An isoleucine on a strand, flanked by a histidine on one side and a glycine and tyrosine in a loop on the other, marked this site on a putative 3-methyladenine DNA glycosylase from Actinomycetes. All structures and binding changes here were computed from modelled interfaces, and none was measured.

Target: MPIDFLQPADIVAPQLLGCTLTHGGVGIRITEVEAYLDSTDEAAHTYRGKTPRNAAMFGPGGHMYVYISYGIHRAGNIVCGPEGTGQGVLLRAGEVVSGESIAQSRRGEGIPHARLAQGPGNFGQALGLEISDNHASVFGPSFLISDRVETPEIVRGPRIGISKNTEALLRFWIPNDPTVSGRRGYPKE

Starting minibinder, 65 residues: HLTPEQRALRKELRAFFKAAGASAKTPEELAALYLKYKKTIPGNLGDFADDAHERHYERWTEERQ

The predicted pose of the binder on its target:
Amino acid sequence: MPIDFLQPADIVAPQLLGCTLTHGGVGIRITEVEAYLDSTDEAAHTYRGKTPRNAAMFGPGGHMYVYISYGIHRAGNIVCGPEGTGQGVLLRAGEVVSGESIAQSRRGEGIPHARLAQGPGNFGQALGLEISDNHASVFGPSFLISDRVETPEIVRGPRIGISKNTEALLRFWIPNDPTVSGRRGYPKE
Amino acid sequence: HLTPEQRALRKELRAFFKAAGASAKTPEELAALYLKYKKTIPGNLGDFADDAHERHYERWTEERQ
Repeated sequence: MPIDFLQPADIVAPQLLGCTLTHGGVGIRITEVEAYLDSTDEAAHTYRGKTPRNAAMFGPGGHMYVYISYGIHRAGNIVCGPEGTGQGVLLRAGEVVSGESIAQSRRGEGIPHARLAQGPGNFGQALGLEISDNHASVFGPSFLISDRVETPEIVRGPRIGISKNTEALLRFWIPNDPTVSGRRGYPKE
Repeated sequence: HLTPEQRALRKELRAFFKAAGASAKTPEELAALYLKYKKTIPGNLGDFADDAHERHYERWTEERQ
């Protein structure tokens, strides 16, 4: 069943786990994501409104928003919600399932399989994200999101690396998958 | 727990960040200095080094607000 990207980011985010995102000759099975909501979410890039840098987040759902993280990485988001709402899902981790030699060449020698796309910057590097990918549809031609074969077990918890809205349970991952970048076990009860 | 290799690199990174942080005038320059230095780091330690850079970058930029 194709994902409806008009849904809110916190609904779309768990639906992405187990799907494969393909770009630049590399396919990555998504294993960890974070949802960022609109003007009610102080942790979101879009909390204070639209800027030239985050403009893609206010466009139609099912499109990429790419930004530079820490000056060294390109991190990718898939826009969600009705156009103009500024919601998205950060791609935090995945398993390279096709084009591994290409992903390896981008990431460098000696990077183990499980670490190729482990973390938002590494995911973006393995996939070959560039700032010019902003606004690209995930339904082709540059990016393709493929449906998952089976619904994986999915857990949720607090997001990583934020200082605001820290109680929101908007990080979703496949428990115990070795590619997950944060704590990959079951959340504490 | 750090491996012996990670402990040795941590010492080198601390010295590098001190020098780069004093030299850089913009976040872009700080990142460029790190990426040049990273070319000398073995690939299997790249993620460890990136984590250290990210924390340094965050502190450096906050201090300059």

On the binder's helix 2, A31 rested against target G71, while Y34 and L35 met target I72. Helix 3 faced target Y70, I72 and H73, and its D47 reached target R107 and R115.

The first trial was Y34L: a far worse predicted binder. The tyrosine had covered target I72, and with leucine the complex could no longer be placed reliably. Leucine is hydrophobic too, so the missing ingredient may have been tyrosine's reach, ring or hydroxyl.

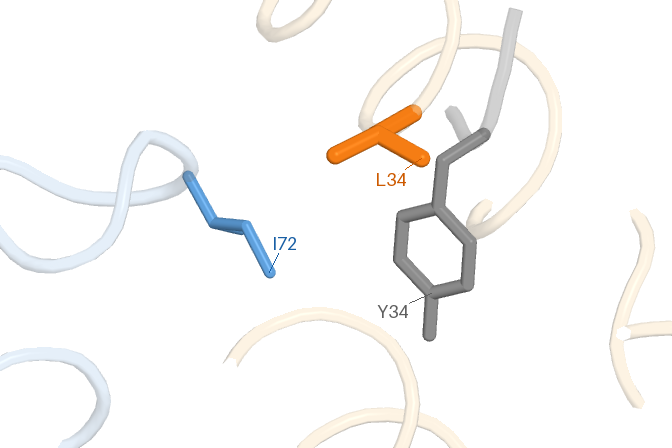
Y34L beside target I72, with the old side chain gray, the new one orange and the target blue. Dashes in these pictures mark polar contacts in a single prediction; only those that persist from model to model count as bonds in the text.

With E54P, the binder was predicted to hold the target more loosely. E54 had leaned on target Y70, and the mutant had no dependable pose. Proline lacks a backbone NH, so it probably disturbed helix 3 as well as removing that side chain.

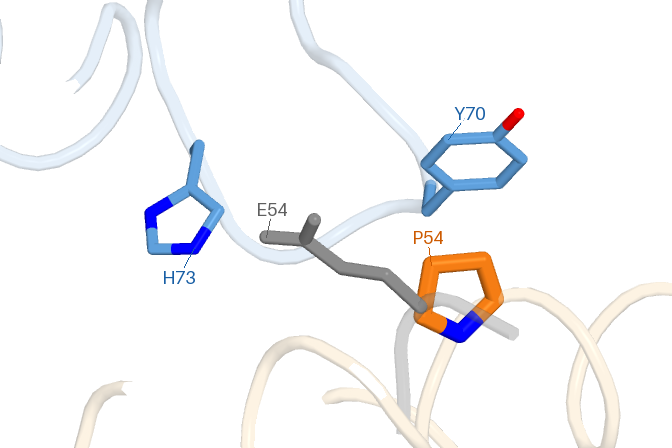
E54P with target Y70 and H73.

Under L35Q, modelled affinity moved sharply downward. L35 had offered target I72 a nonpolar surface, and the docking became uncertain without it. Glutamine's amide likely paid a price for leaving water to face a side chain with no hydrogen bonds to offer.

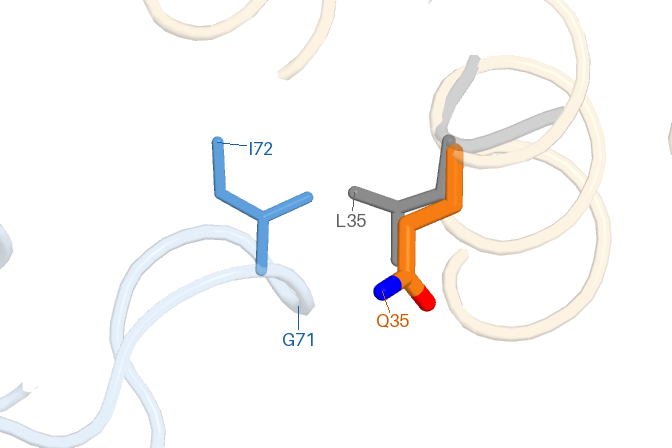
L35Q laid onto the earlier design's pose, with target G71 and I72.

When it came to Y34F+E54D, predicted binding got much worse. The original residues had touched target I72 and Y70 respectively, and no clear binding mode remained. Both mutations were conservative, removing a hydroxyl and shortening an acid, but their effects could not be separated.

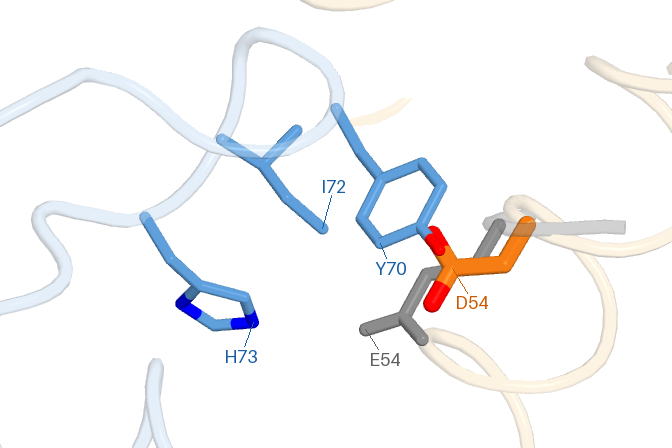
E54D laid onto the earlier design's pose, with target Y70, I72 and H73.

Next, D47E: a worse binder in the model. D47 had formed salt bridges with R107 and R115, on helical parts of the target. Glutamate kept the charge yet gave no trustworthy pose, suggesting that the carboxylate's distance from the backbone mattered.

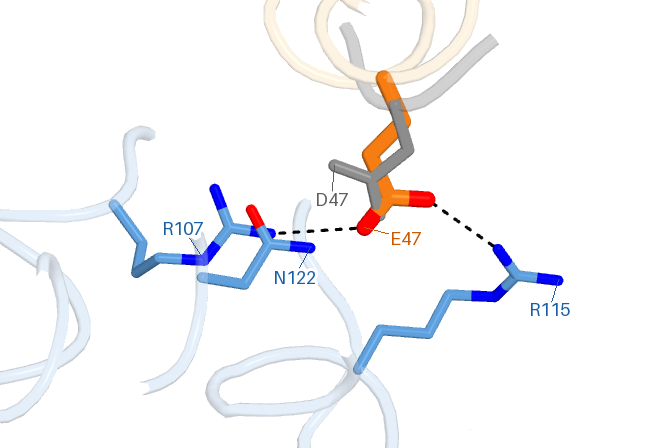
D47E with target R107, R115 and N122.

As for E58K, the binder was predicted to grip more tightly, and this became the current lead. Neither residue at this helix 3 position held a steady target contact. The charge reversal might have helped electrostatically, but the contacts did not explain the gain.

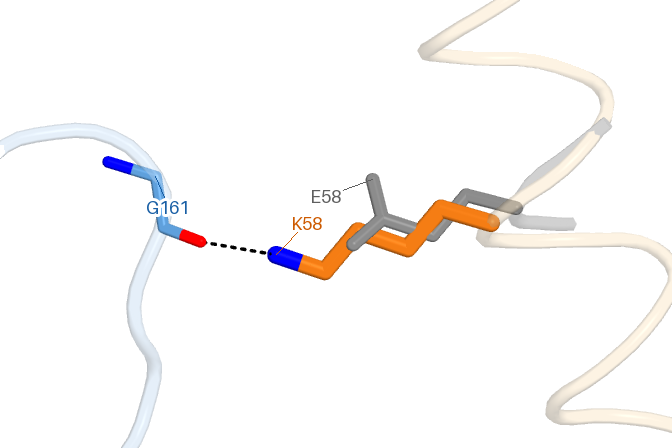
E58K with target G161.

Under D47K+K58Y, computed affinity fell far below the current lead's, and the pose became unreliable. Binder D47 had been pairing with target R107 and hydrogen bonding to target N122, whereas K58 had no steady partner. Lysine facing arginine was the natural suspect, though this trial did not isolate it.

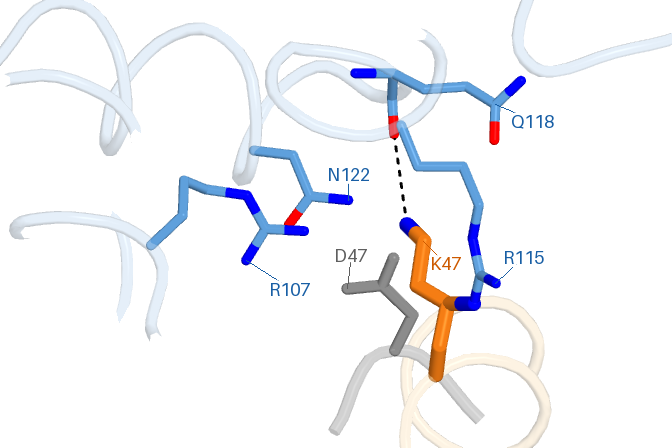
D47K with target R107, R115, Q118 and N122.

With A31Q, predicted binding got much worse. A31 had sat against target G71, and the mutant found no convincing placement. Alanine against glycine lets two backbones approach closely, which probably left no room for glutamine.

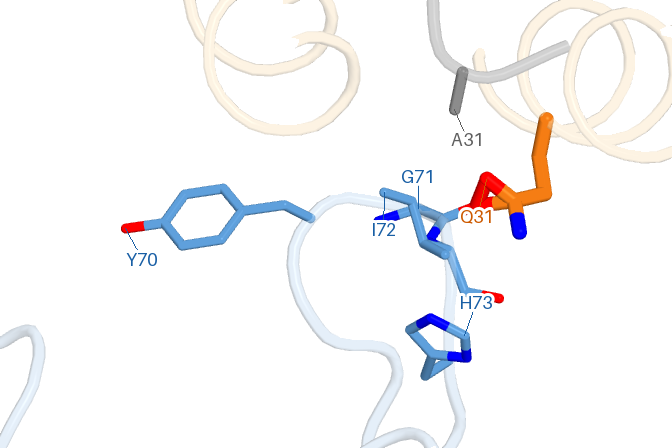
A31Q with target Y70, G71, I72 and H73.

Then K58R: essentially no change in predicted binding. Arginine gained a hydrogen bond to target Y70 that lysine had lacked, but such a bond may merely replace one to water. The current lead kept K58.

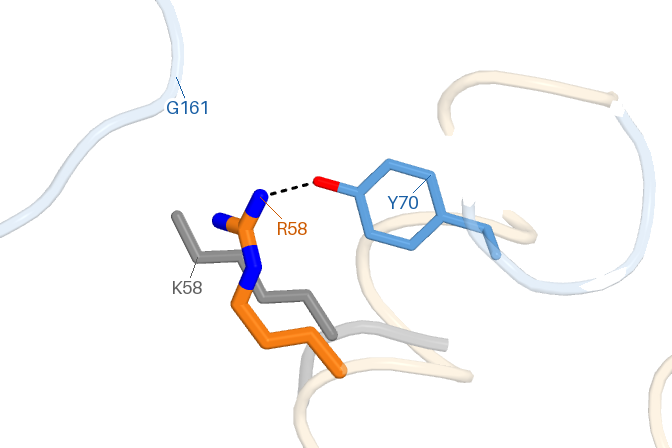
K58R with target Y70 and G161.

Given L35Y+H53M, the binder was expected to bind far more loosely. Both original residues had contacted target I72, and H53 had also hydrogen bonded to the backbone of target Y70. No reliable pose emerged. Crowding by tyrosine or methionine's inability to keep that bond could have been responsible.

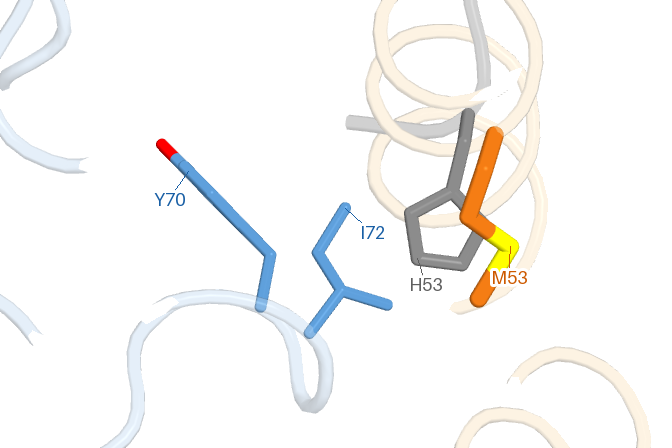
H53M with target Y70 and I72.

Under E29D+H53Y, predicted affinity moved upward, and both mutations joined the current lead. Y53 kept the hydrogen bond to the target's Y70 backbone and the contact with I72, while adding packing against Y70. Nearby, binder E54 gained a hydrogen bond to target H73, binder D47 settled against target R115, and binder D50 lost its hold on target I72 and H73. Position 29, on helix 2, had no steady contact either way, so the larger ring at 53 was the likelier cause, although it was never tested alone.

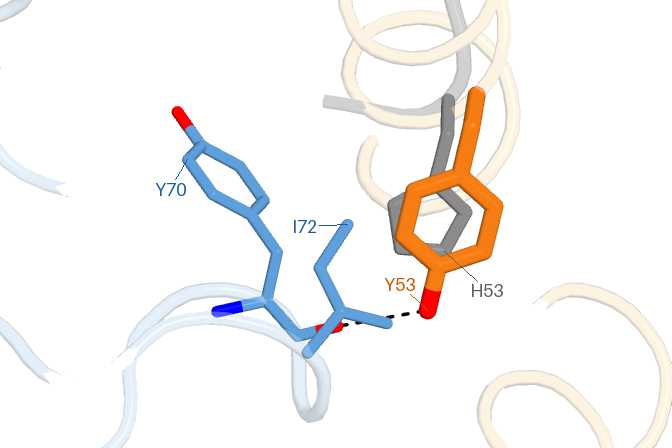
H53Y with target Y70 and I72.

When it came to A31Q+E54V, modelled binding got much worse, with no dependable docking. A31Q had already been damaging alone opposite target G71. Valine also could not reproduce the hydrogen bond to target H73 that E54 had made while lying against target Y70, but its share of the loss was unknown.

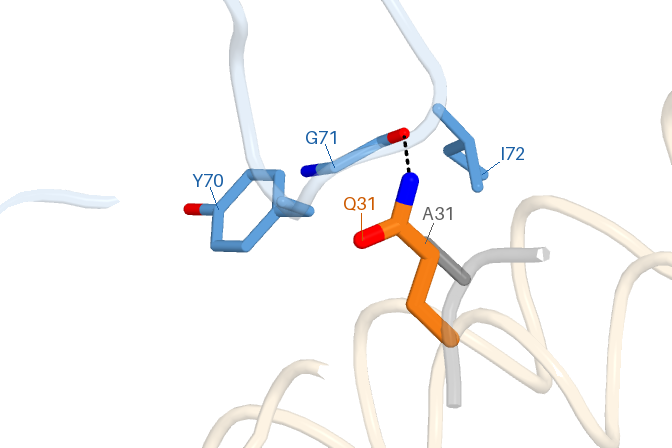
A31Q with target Y70, G71 and I72.

A15V: about the same predicted binding, so it was not kept. This helix 1 position had no steady target contact with either side chain. Binder D47 stopped packing against target R115, apparently at little cost.

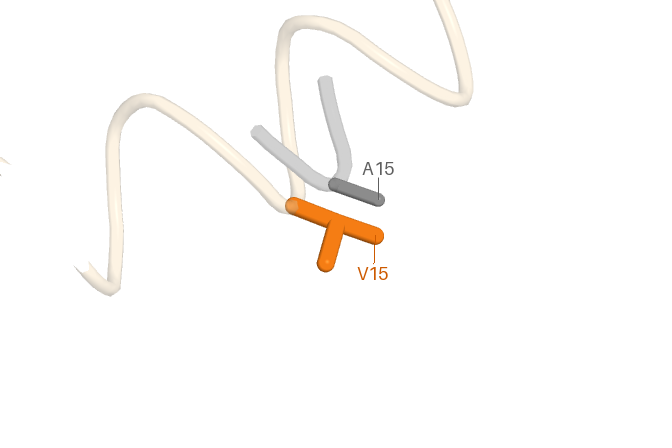
A15V, with no target residue close enough to draw.

With D50N, the binder was predicted to bind more tightly, and the mutation entered the current lead. Both side chains only grazed target I72 and H73, and binder K58 lost a contact it had by then made with target Y70. The contacts gave no explanation, though a neutral amide may have been easier to hold near the interface than an unpaired charge.

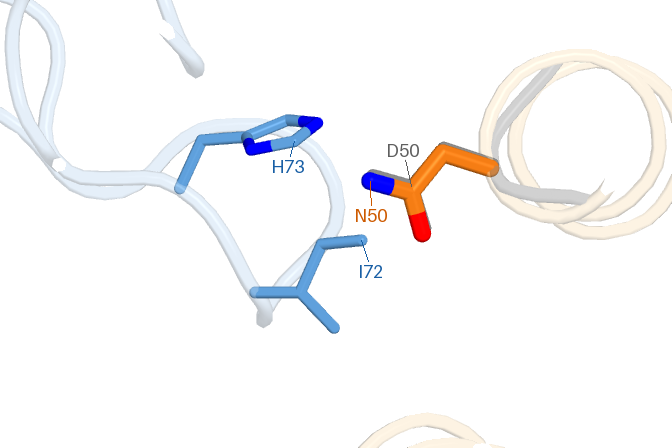
D50N with target I72 and H73.

Under N44H, computed affinity hardly moved, and N44 stayed. Histidine preserved this helix 3 position's contact with target G110 and added a backbone-to-backbone hydrogen bond with target E109. As with K58R, an extra hydrogen bond brought no evident benefit.

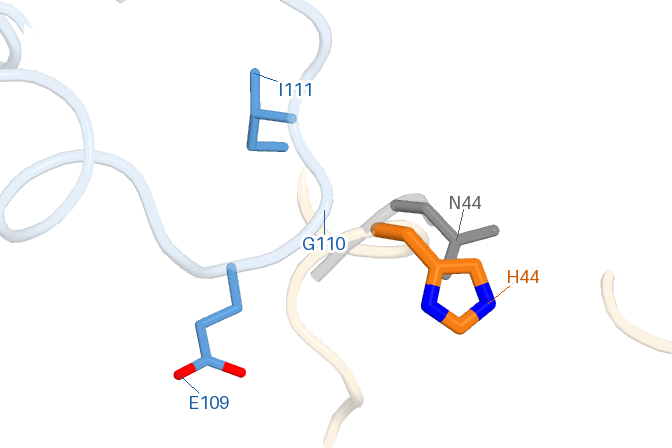
N44H with target E109, G110 and I111.

Turning to G43R+Y57H, predicted binding got much worse. Binder G43 had brushed target E109 and I111, and arginine added only glancing contacts with target S105 and G108. H57 still met target Y70 as Y57 had, but binder D47 lost its hydrogen bond to target N122. The bulky arginine may have unsettled that end of helix 3.

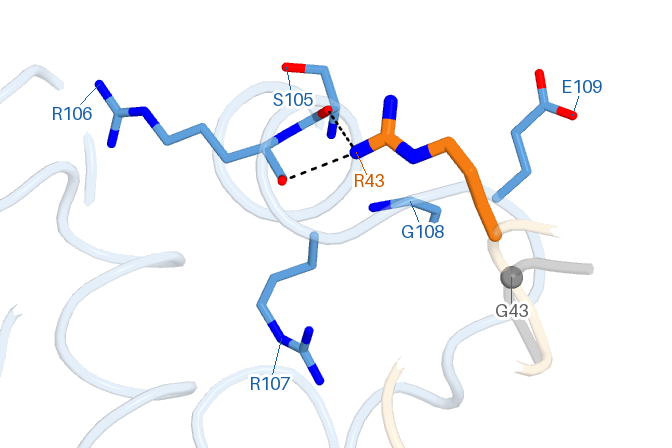
G43R with target S105, R106, R107, G108 and E109.

Y57H alone: a worse predicted binder. The contact with target Y70 persisted, so the smaller, more polar ring presumably made a poorer partner for it. The drop was milder than the double mutant's, suggesting that G43R had done harm of its own.

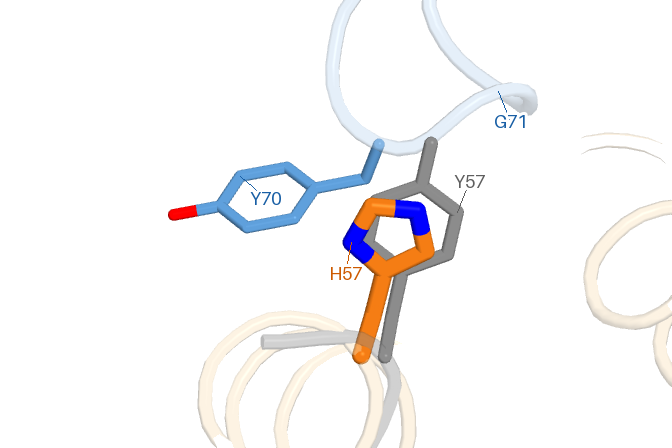
Y57H with target Y70 and G71.

As for Y37R, the binder was modelled as binding far more loosely. Neither residue had a steady target contact, so the interface offered no reason. The tyrosine may have supported helix 2 within the binder's own fold.

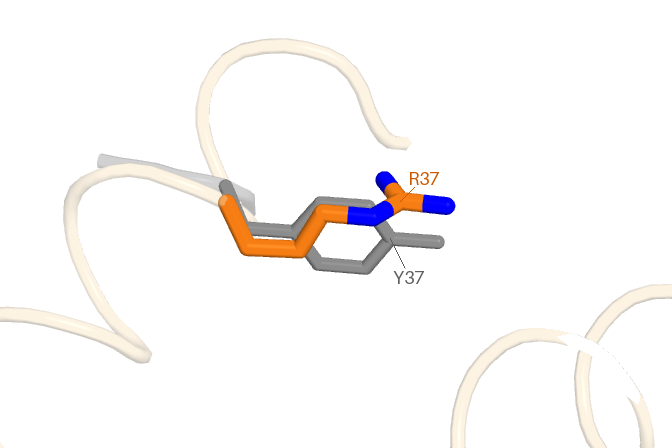
Y37R, with no target residue near enough to draw.

The best design overall carried E29D+D50N+H53Y+E58K. It had a confidently modelled interface and was predicted to bind far better than the start.

Final sequence: HLTPEQRALRKELRAFFKAAGASAKTPEDLAALYLKYKKTIPGNLGDFANDAYERHYKRWTEERQ

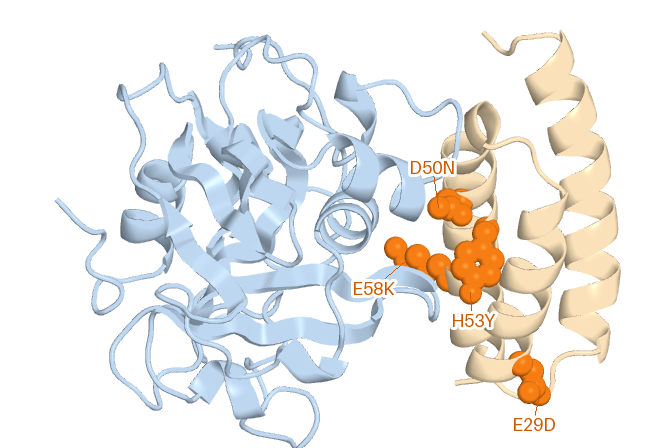
The final complex, with the target pale blue, the binder pale orange and side chains that differ from the start as orange spheres.

The predictions favored a binder fitted closely around the target's Y70 to H73 stretch. On helix 2, that meant a small A31 against target G71, with Y34 and a nonpolar L35 against target I72. On helix 3, it meant tyrosines at 53 and 57 against target Y70, with Y53 also bonding to its backbone, and a glutamate at 54 reaching target H73. Farther along the site, the short acid D47 suited target R107 and N122, while binder position 44 accepted asparagine or histidine against target G110. A neutral amide at binder position 50 and a positive residue at 58 were also preferred, for less certain reasons.

The substitutions to avoid in the binder, according to the predictions, were bulk at 31, leucine at 34, a polar amide at 35, a longer acid at 47, proline at 54, histidine at 57 and arginine at 37, along with, probably, a positive charge at 43 or 47.